Designing a minibinder against a bacterial stress-response A/B barrel domain-containing protein

Target sequence: MIKHIVLFKLADEAEGNSKTTNAAIIRQRLESLKELIPEIRKMEVLINHADAPAGNYDIMLDSEFCNLEDLEVYISHPEHQKVAAFIGKVRSERAAIDYEF

Starting binder: SLEEEKRVEELIKELTPIIEEYVKKFFGLSEDERLDLIDKLYKRFKSIIKKKNFSKRIKKRILVRAMRIFYKLTGFYSPVV

Predicted structure:
């Protein structure tokens, strides 16, 4: 199994929305991908606690794939590219780790 | 096998004219039109590859590779989410 974890820091305002609104949009769109891309075994989006330090990342994507080939199917998928394009307009930072478990 | 890898390369060559056609269209489009074009390209590749005599795993690999060639040639990518 492959764990794909991605952290995003969001702009305070982007695409005519607040950071809070954009975080909710991202969560809904990312979690909807599981219905569209069979290779996604887990897709969960977690939001930084409102009282946590402001310097923390705003969103975590916690996803799972059978193997690296299935992760590549996800990355290249048009539905992933649609969500990724939106995130690219509203994020300021990205960090990621892929590991085998 | 070496024979199967040769057949994979032959299919990628067969898909190349389609990739080039879509690359030309891409640069003349708005963002929404570009996303729609990518969806159409993916579906067209999937339809062509489905008809070929390959395992499901090999078909996935060919599809991914064809799409990655398109993304490289257009420079269209968003950070992996």
């Amino acid at each position: 199994m492959i764990k794909h974890i991605v952290l995003f820091k969001l702009a305070d305002e982007a695409e005519g929305n607040s950071k809070t609104t954009n975080a909710a949009i991202i969560r809904q769109r990312l979690e909807s991908l599981k219905e569209l891309i069979p290779e996604i075994r887990k897709m969960e989006v977690l939001i930084n606690h409102a009282d946590a330090p402001a310097g923390n990342y705003d969103i975590m994507l916690d996803s799972e794939f059978c193997n690296l080939e299935d992760l590549e199917v996800y990355i290249s998928h048009p539905e992933h590219q649609k969500v990724a394009a939106f995130i690219g307009k509203v994020r300021s930072e990205r960090a990621a780790i892929d590991y085998e478990f | 096998s070496l024979e199967e890898e040769k057949r994979v390369e032959e299919l990628i060559k067969e898909l190349t004219p389609i990739i080039e056609e879509y690359v030309k269209k891409f640069f003349g489009l708005s963002e929404d039109e570009r996303l729609d074009l990518i969806d159409k390209l993916y579906k067209r590749f999937k339809s062509i590859i489905k008809k070929k005599n390959f395992s499901k795993r090999i078909k996935k690999r060919i599809l991914v590779r064809a799409m990655r060639i398109f993304y490289k040639l257009t420079g269209f990518y968003s950070p992996v989410v």

All structures and binding effects here are model predictions rather than measurements, so experiments could tell a different story.

1. Relative to the starting design, the mutant with E31->I, D39->E and K60->F probably binds far worse. In the starting complex, binder E31 forms a salt bridge with target K89, and binder K60 pairs with target E39 and D70 while resting against V73. Hydrophobic side chains cannot make those charge pairs, and D39->E retains a negative charge at a position close to target E79. The mutant has no reliable bound model, so blaming the lost charges is only an inference.

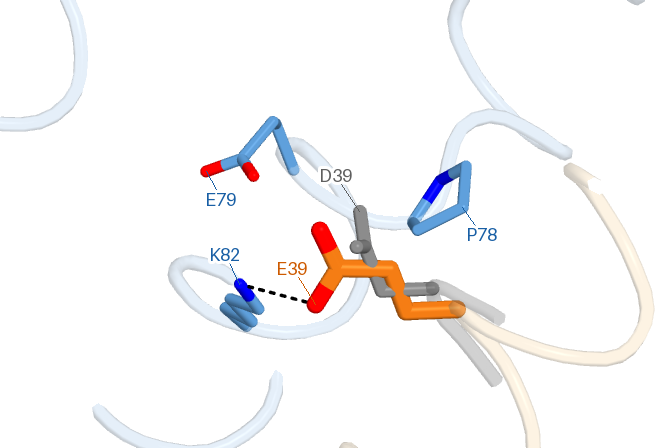
The binder's D39->E replacement, old side chain in gray and new in orange, with target P78, E79 and K82 in blue. In every panel, a dashed line is a polar contact in that particular model; the description keeps to bonds found in a majority of the models.

2. The mutant with L35->I and V64->T is one to drop, as it is predicted to bind worse. On the binder's second helix, isoleucine 35 meets target K82 just as leucine does. On the third helix, valine 64 lies against target E72 and V73, whereas threonine keeps only E72, and nearby binder K60 lets go of target D70 and V73. Trading a methyl for a hydroxyl plausibly weakens this small hydrophobic patch, though either replacement could be responsible.

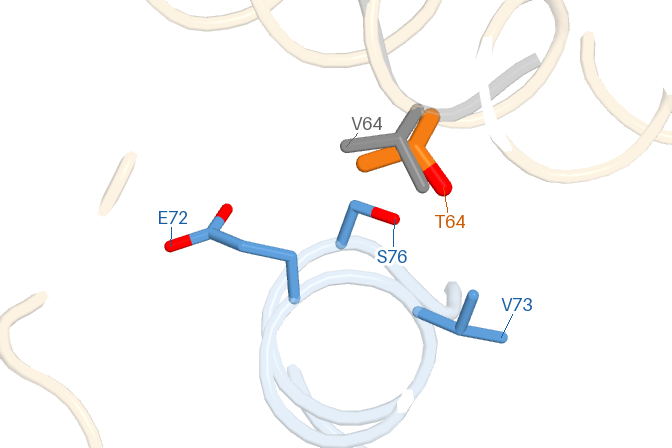
Binder V64->T beside target E72, V73 and S76.

3. The combination of M67->Y, Y71->M and V80->A is computed to be strongly affinity-lowering. Tyrosine 67 makes fuller contact with target S76 than methionine does, and alanine 80 keeps both the contact with target I75 and the backbone hydrogen bond to R94. Position 71, however, gives up its hydrogen bond to the target S76 backbone and its packing against S76 and Q81, making it the likeliest culprit. Binder L35 and I38 also come away from target K82 and P78, respectively.

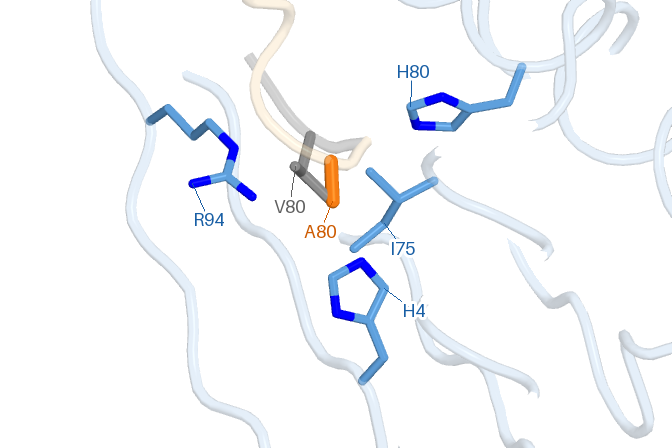
Binder V80->A among target H4, I75, H80 and R94.

4. With D39->S, Y42->H and P79->F, predicted recognition of the target is far poorer than in the running best. Serine removes the binder's acid near target E79, but histidine shrinks the ring that covers target H77 and P78, and phenylalanine puts a bulky group where the binder's tail proline meets target R91. No dependable placement emerges for this mutant, so the contacts cannot say which change hurts.

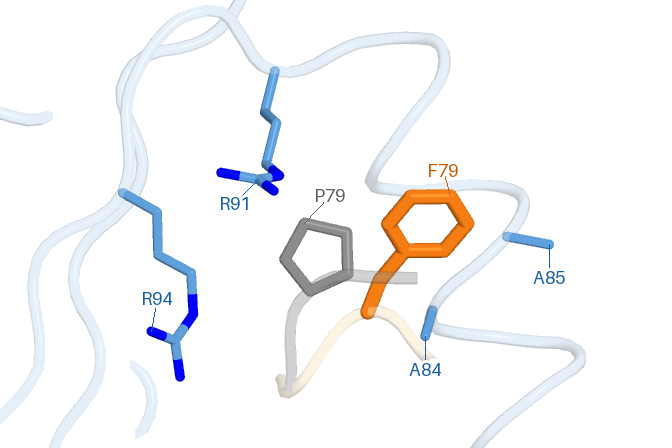
Binder P79->F with target A84, A85, R91 and R94.

5. Making D36->E and L63->Q together boosts predicted affinity for the target. Neither binder position holds a lasting contact with the target, before or after. The one gain is elsewhere, with binder L35 now reaching target Q81. A longer acid at 36 or a polar side chain at 63 might subtly alter how the helices sit, but the contacts offer no direct explanation. Both replacements carry forward into the new running best.

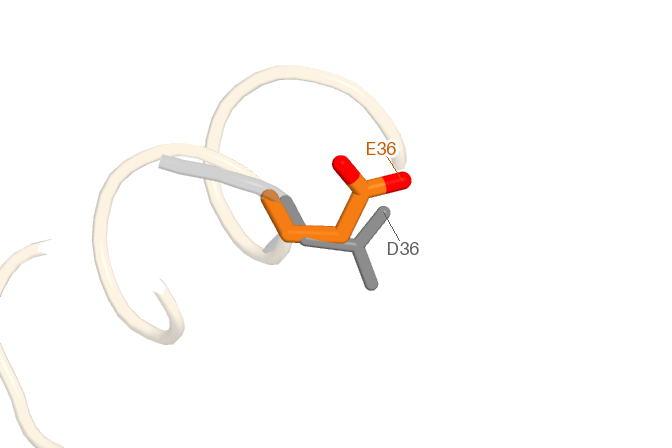
Binder D36->E, with no target residue near enough to be drawn.

6. The mutant carrying D39->A, Y42->S and L73->R is expected to bind much less strongly than the running best. Binder Y42 spans target H77 and P78, while serine reaches only P78. Alanine 39 sheds the charge near target E79 but merely grazes P78, and binder position 73 stays off the interface with either side chain. Binder L35 also loses target Q81. Removing the broad aromatic surface at 42 is a reasonable explanation, although it is not tested alone.

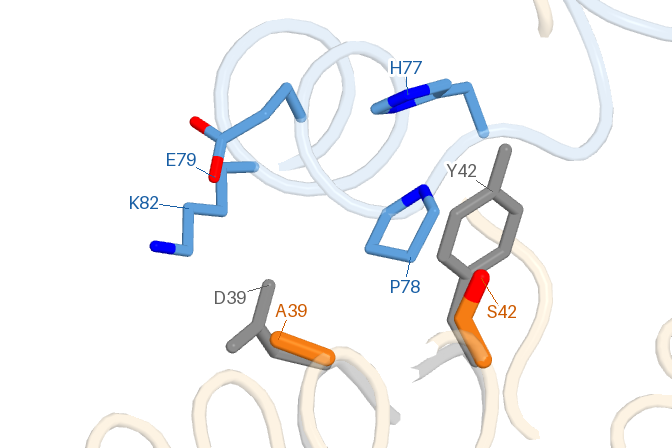
Binder Y42->S and D39->A opposite target H77, P78, E79 and K82.

7. Relative to the running best, D39->A with Y71->M probably binds far worse. Methionine 71 still touches target Q81, but it loses the contact with S76 and has no hydroxyl to offer that residue's backbone. Alanine 39 again only brushes target P78, and binder I38 slips off the same proline. Whatever is gained by easing repulsion from target E79 is apparently outweighed, and the overlap with mutant 3 points toward the missing tyrosine.

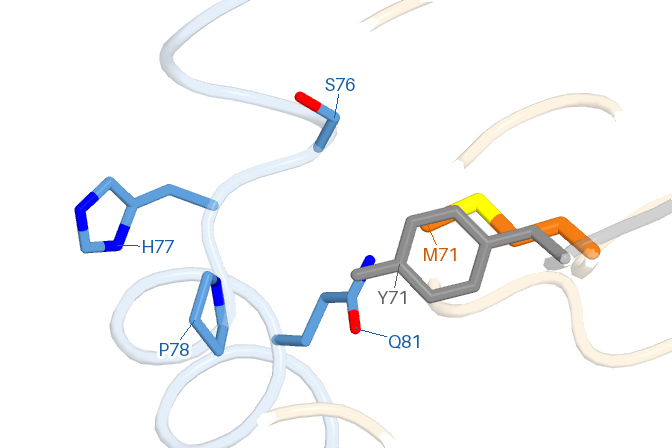
Binder Y71->M next to target S76, H77, P78 and Q81.

8. The R68->M and S78->N mutant brings no predicted gain or loss, and the running best stays as it is. Binder R68 gives up its salt bridge with target E72 for a methionine that just skims target S76. At binder position 78, serine and asparagine both make only glancing contact with target Q81. Binder K60 also loses its bridge to target D70, while binder V80 gains packing against target R94. These two salt bridges seem dispensable, unless the new packing compensates for them.

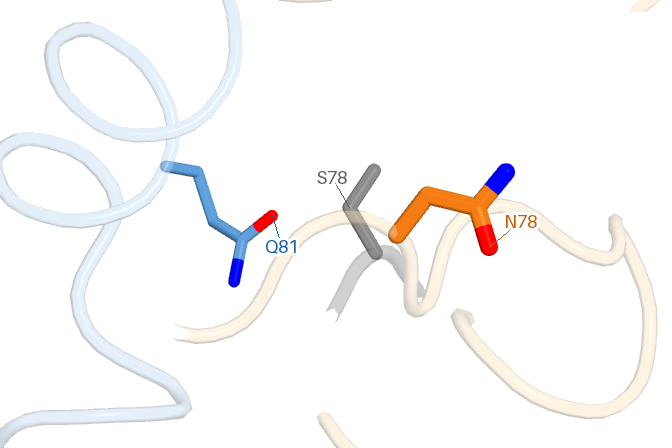
Binder S78->N near target Q81.

9. The set of I38->S, V64->A and V80->H is modelled as sharply affinity-lowering. Alanine 64 retains valine's contacts with target E72 and V73. Histidine 80 keeps the contact with target I75 and the backbone bond to R94, and adds packing against H4 and R94. The clearest loss is at binder position 38, where a small polar serine no longer covers target P78. That hydrophobic contact may matter more than the added ones, though the other replacements could carry costs of their own.

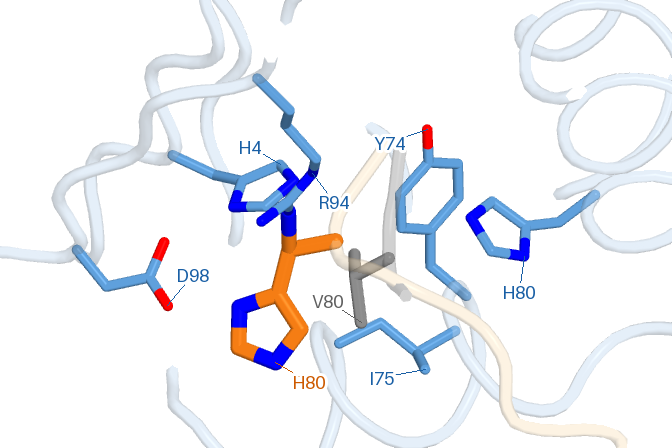
Binder V80->H surrounded by target H4, Y74, I75, H80, R94 and D98.

10. In the mutant with I58->T, Y71->M and S78->N, computed recognition is much poorer than in the running best. Binder position 58 has no stable target contact either way, and asparagine 78 now rests on target A84. This time methionine 71 keeps contact with both target S76 and Q81, yet the hydrogen bond is still absent. Every mutant so far with this methionine fares badly, suggesting that a flexible hydrophobic chain cannot stand in for tyrosine's ring and hydroxyl.

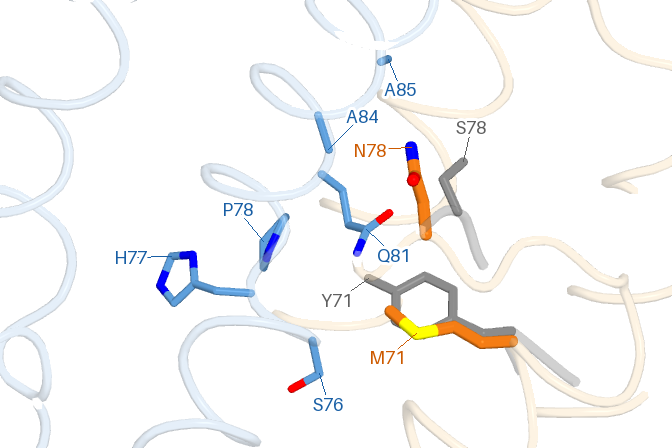
Binder Y71->M and S78->N with target S76, H77, P78, Q81, A84 and A85.

11. Combining I38->V, R68->A and V81->A severely compromises predicted affinity. V81, the binder's terminal residue, tucks its side chain among target F8, H80, A84 and I87 while its backbone hydrogen-bonds to H4, Y74 and H80. Alanine preserves those bonds but loses all that packing. Valine 38 hardly reaches target P78, and alanine 68 drops the bridge to target E72. Since mutant 8 tolerates losing that bridge, the reduced hydrophobic bulk at 81 and 38 is the more likely cause.

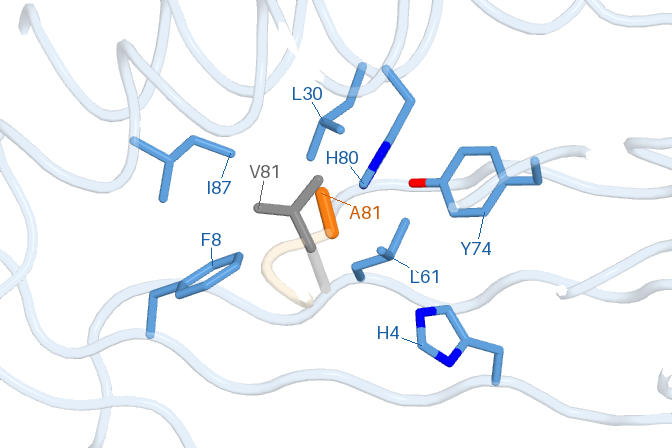
Binder V81->A amid target H4, F8, L30, L61, Y74, H80 and I87.

12. The mutant with D39->T and K60->N is predicted to bind less strongly than the running best. Threonine removes the binder's negative charge near target E79 and makes only faint contact with target P78 and K82. Asparagine 60 still leans on target V73 but, being shorter and neutral, forms neither of lysine's salt bridges to target E39 and D70. Read alongside mutant 8, this suggests that target E39 is the more valuable partner.

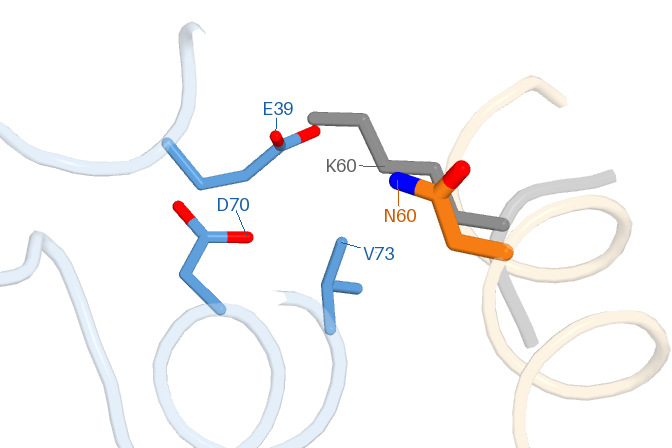
Binder K60->N facing target E39, D70 and V73.

13. Compared with the running best, the L35->N, D39->N and V81->L mutant probably binds far worse. Leucine 81 keeps valine's packing partners and adds target V83, but its backbone loses the hydrogen bonds to target Y74 and H80, holding only H4. The longer side chain may push the binder's terminus out of position. Asparagine 35 keeps target K82 but loses Q81, and asparagine 39 sits at the fringe of target P78 and E79, so the blame may be shared.

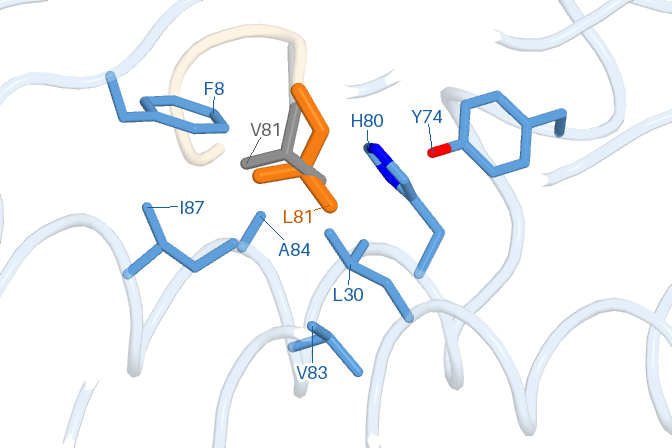
Binder V81->L among target F8, L30, Y74, H80, V83, A84 and I87.

14. The mutant with I38->W, Y42->H and V81->F is dropped, with far weaker binding expected. In the running best, binder I38 and Y42 both lie against target P78, and binder V81 occupies the pocket by target F8 and I87. Large rings at 38 and 81 could overcrowd these sites, but the mutant yields no trustworthy complex in which to check this.

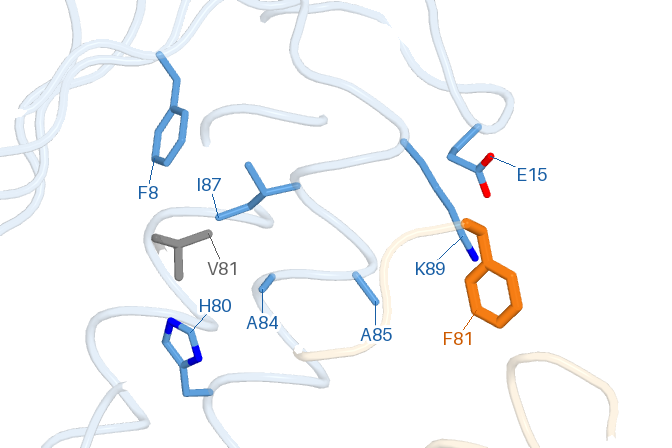
Binder V81->F, laid onto the earlier design's pose, with target F8, E15, H80, A84, A85, I87 and K89.

15. The pairing of V64->Y and V80->T is predicted to be affinity-lowering. Tyrosine 64 keeps target E72 and V73 and extends to E69. Threonine 80 retains the contact with target I75 and the backbone bond to R94, and adds another hydrogen bond to that arginine. The only contact lost is between binder L35 and target Q81, so the contacts explain the result poorly. Fitting a larger ring or stripping water from a hydroxyl may cost more than the new interactions return.

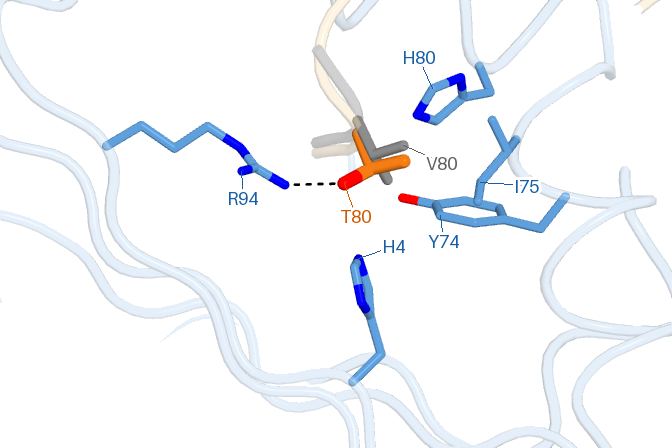
Binder V80->T alongside target H4, Y74, I75, H80 and R94.

16. With I58->V, F76->R and P79->N, predicted recognition of the target improves over the running best, and all three replacements are kept. Binder P79 only skirts target A84, R91 and R94, whereas asparagine makes a backbone hydrogen bond to target Q81. Replacing proline frees the backbone and supplies an amide hydrogen, which may be what helps. Arginine 76 trades phenylalanine's packing on target Q81 for light contact with Q81 and A85, and position 58 remains off the interface. The gain comes despite binder E31 and K60 losing their bridges to target K89 and D70, and no single replacement can be credited.

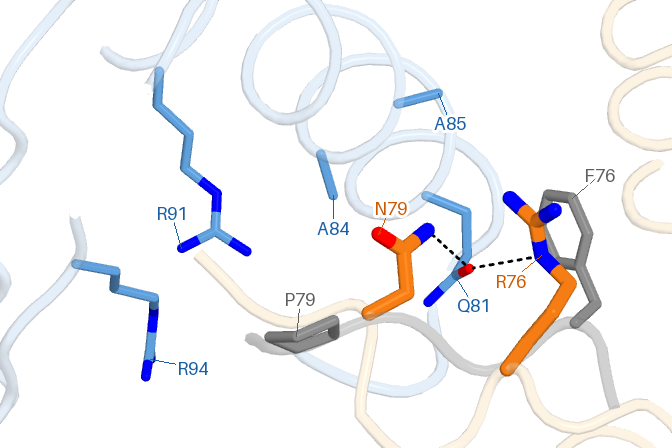
Binder P79->N and F76->R with target Q81, A84, A85, R91 and R94.

The best design overall is mutant 16, which carries D36->E, I58->V, L63->Q, F76->R and P79->N. It is predicted to bind far better than the start, with a confidently modelled interface.

Final binder: SLEEEKRVEELIKELTPIIEEYVKKFFGLSEDERLELIDKLYKRFKSIIKKKNFSKRVKKRIQVRAMRIFYKLTGRYSNVV

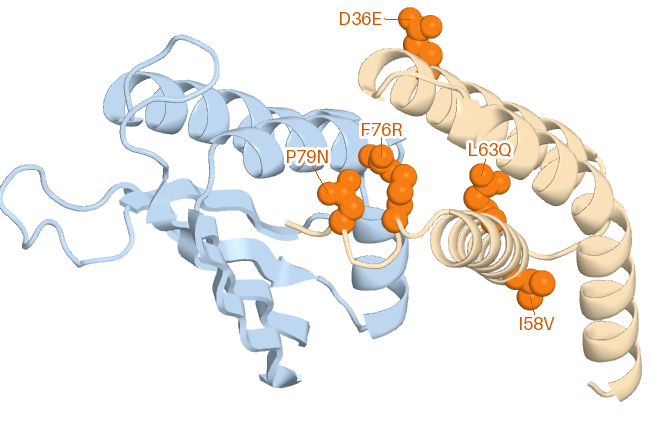
The final complex, with the target in pale blue, the binder in pale orange and side chains that differ from the start as orange spheres.

For this target, the predictions favor two contacting helices and an anchored tail. The tail is best ended by valine at binder position 81, which fills the pocket of target F8, H80, A84 and I87 while allowing backbone bonds to H4, Y74 and H80. Before it, binder V80 lies on target I75 and bonds to R94, and binder N79 offers its backbone to target Q81.

On the helices, they favor tyrosine at binder position 71 for the target S76 backbone, isoleucine at 38 and tyrosine at 42 around target P78, leucine at 35 against target Q81 and K82, and a compact valine at 64 against target V73. Lysine at 60 suits target E39, while the salt bridges to target D70, E72 and K89 appear more negotiable.

The predictions argue against methionine at binder position 71, shrinking or enlarging 81, trimming 38 or 42, and neutralizing 60. No mutant that removes the acid at binder position 39 comes out ahead, despite the like charge nearby. All these preferences are inferred from replacements made in combination.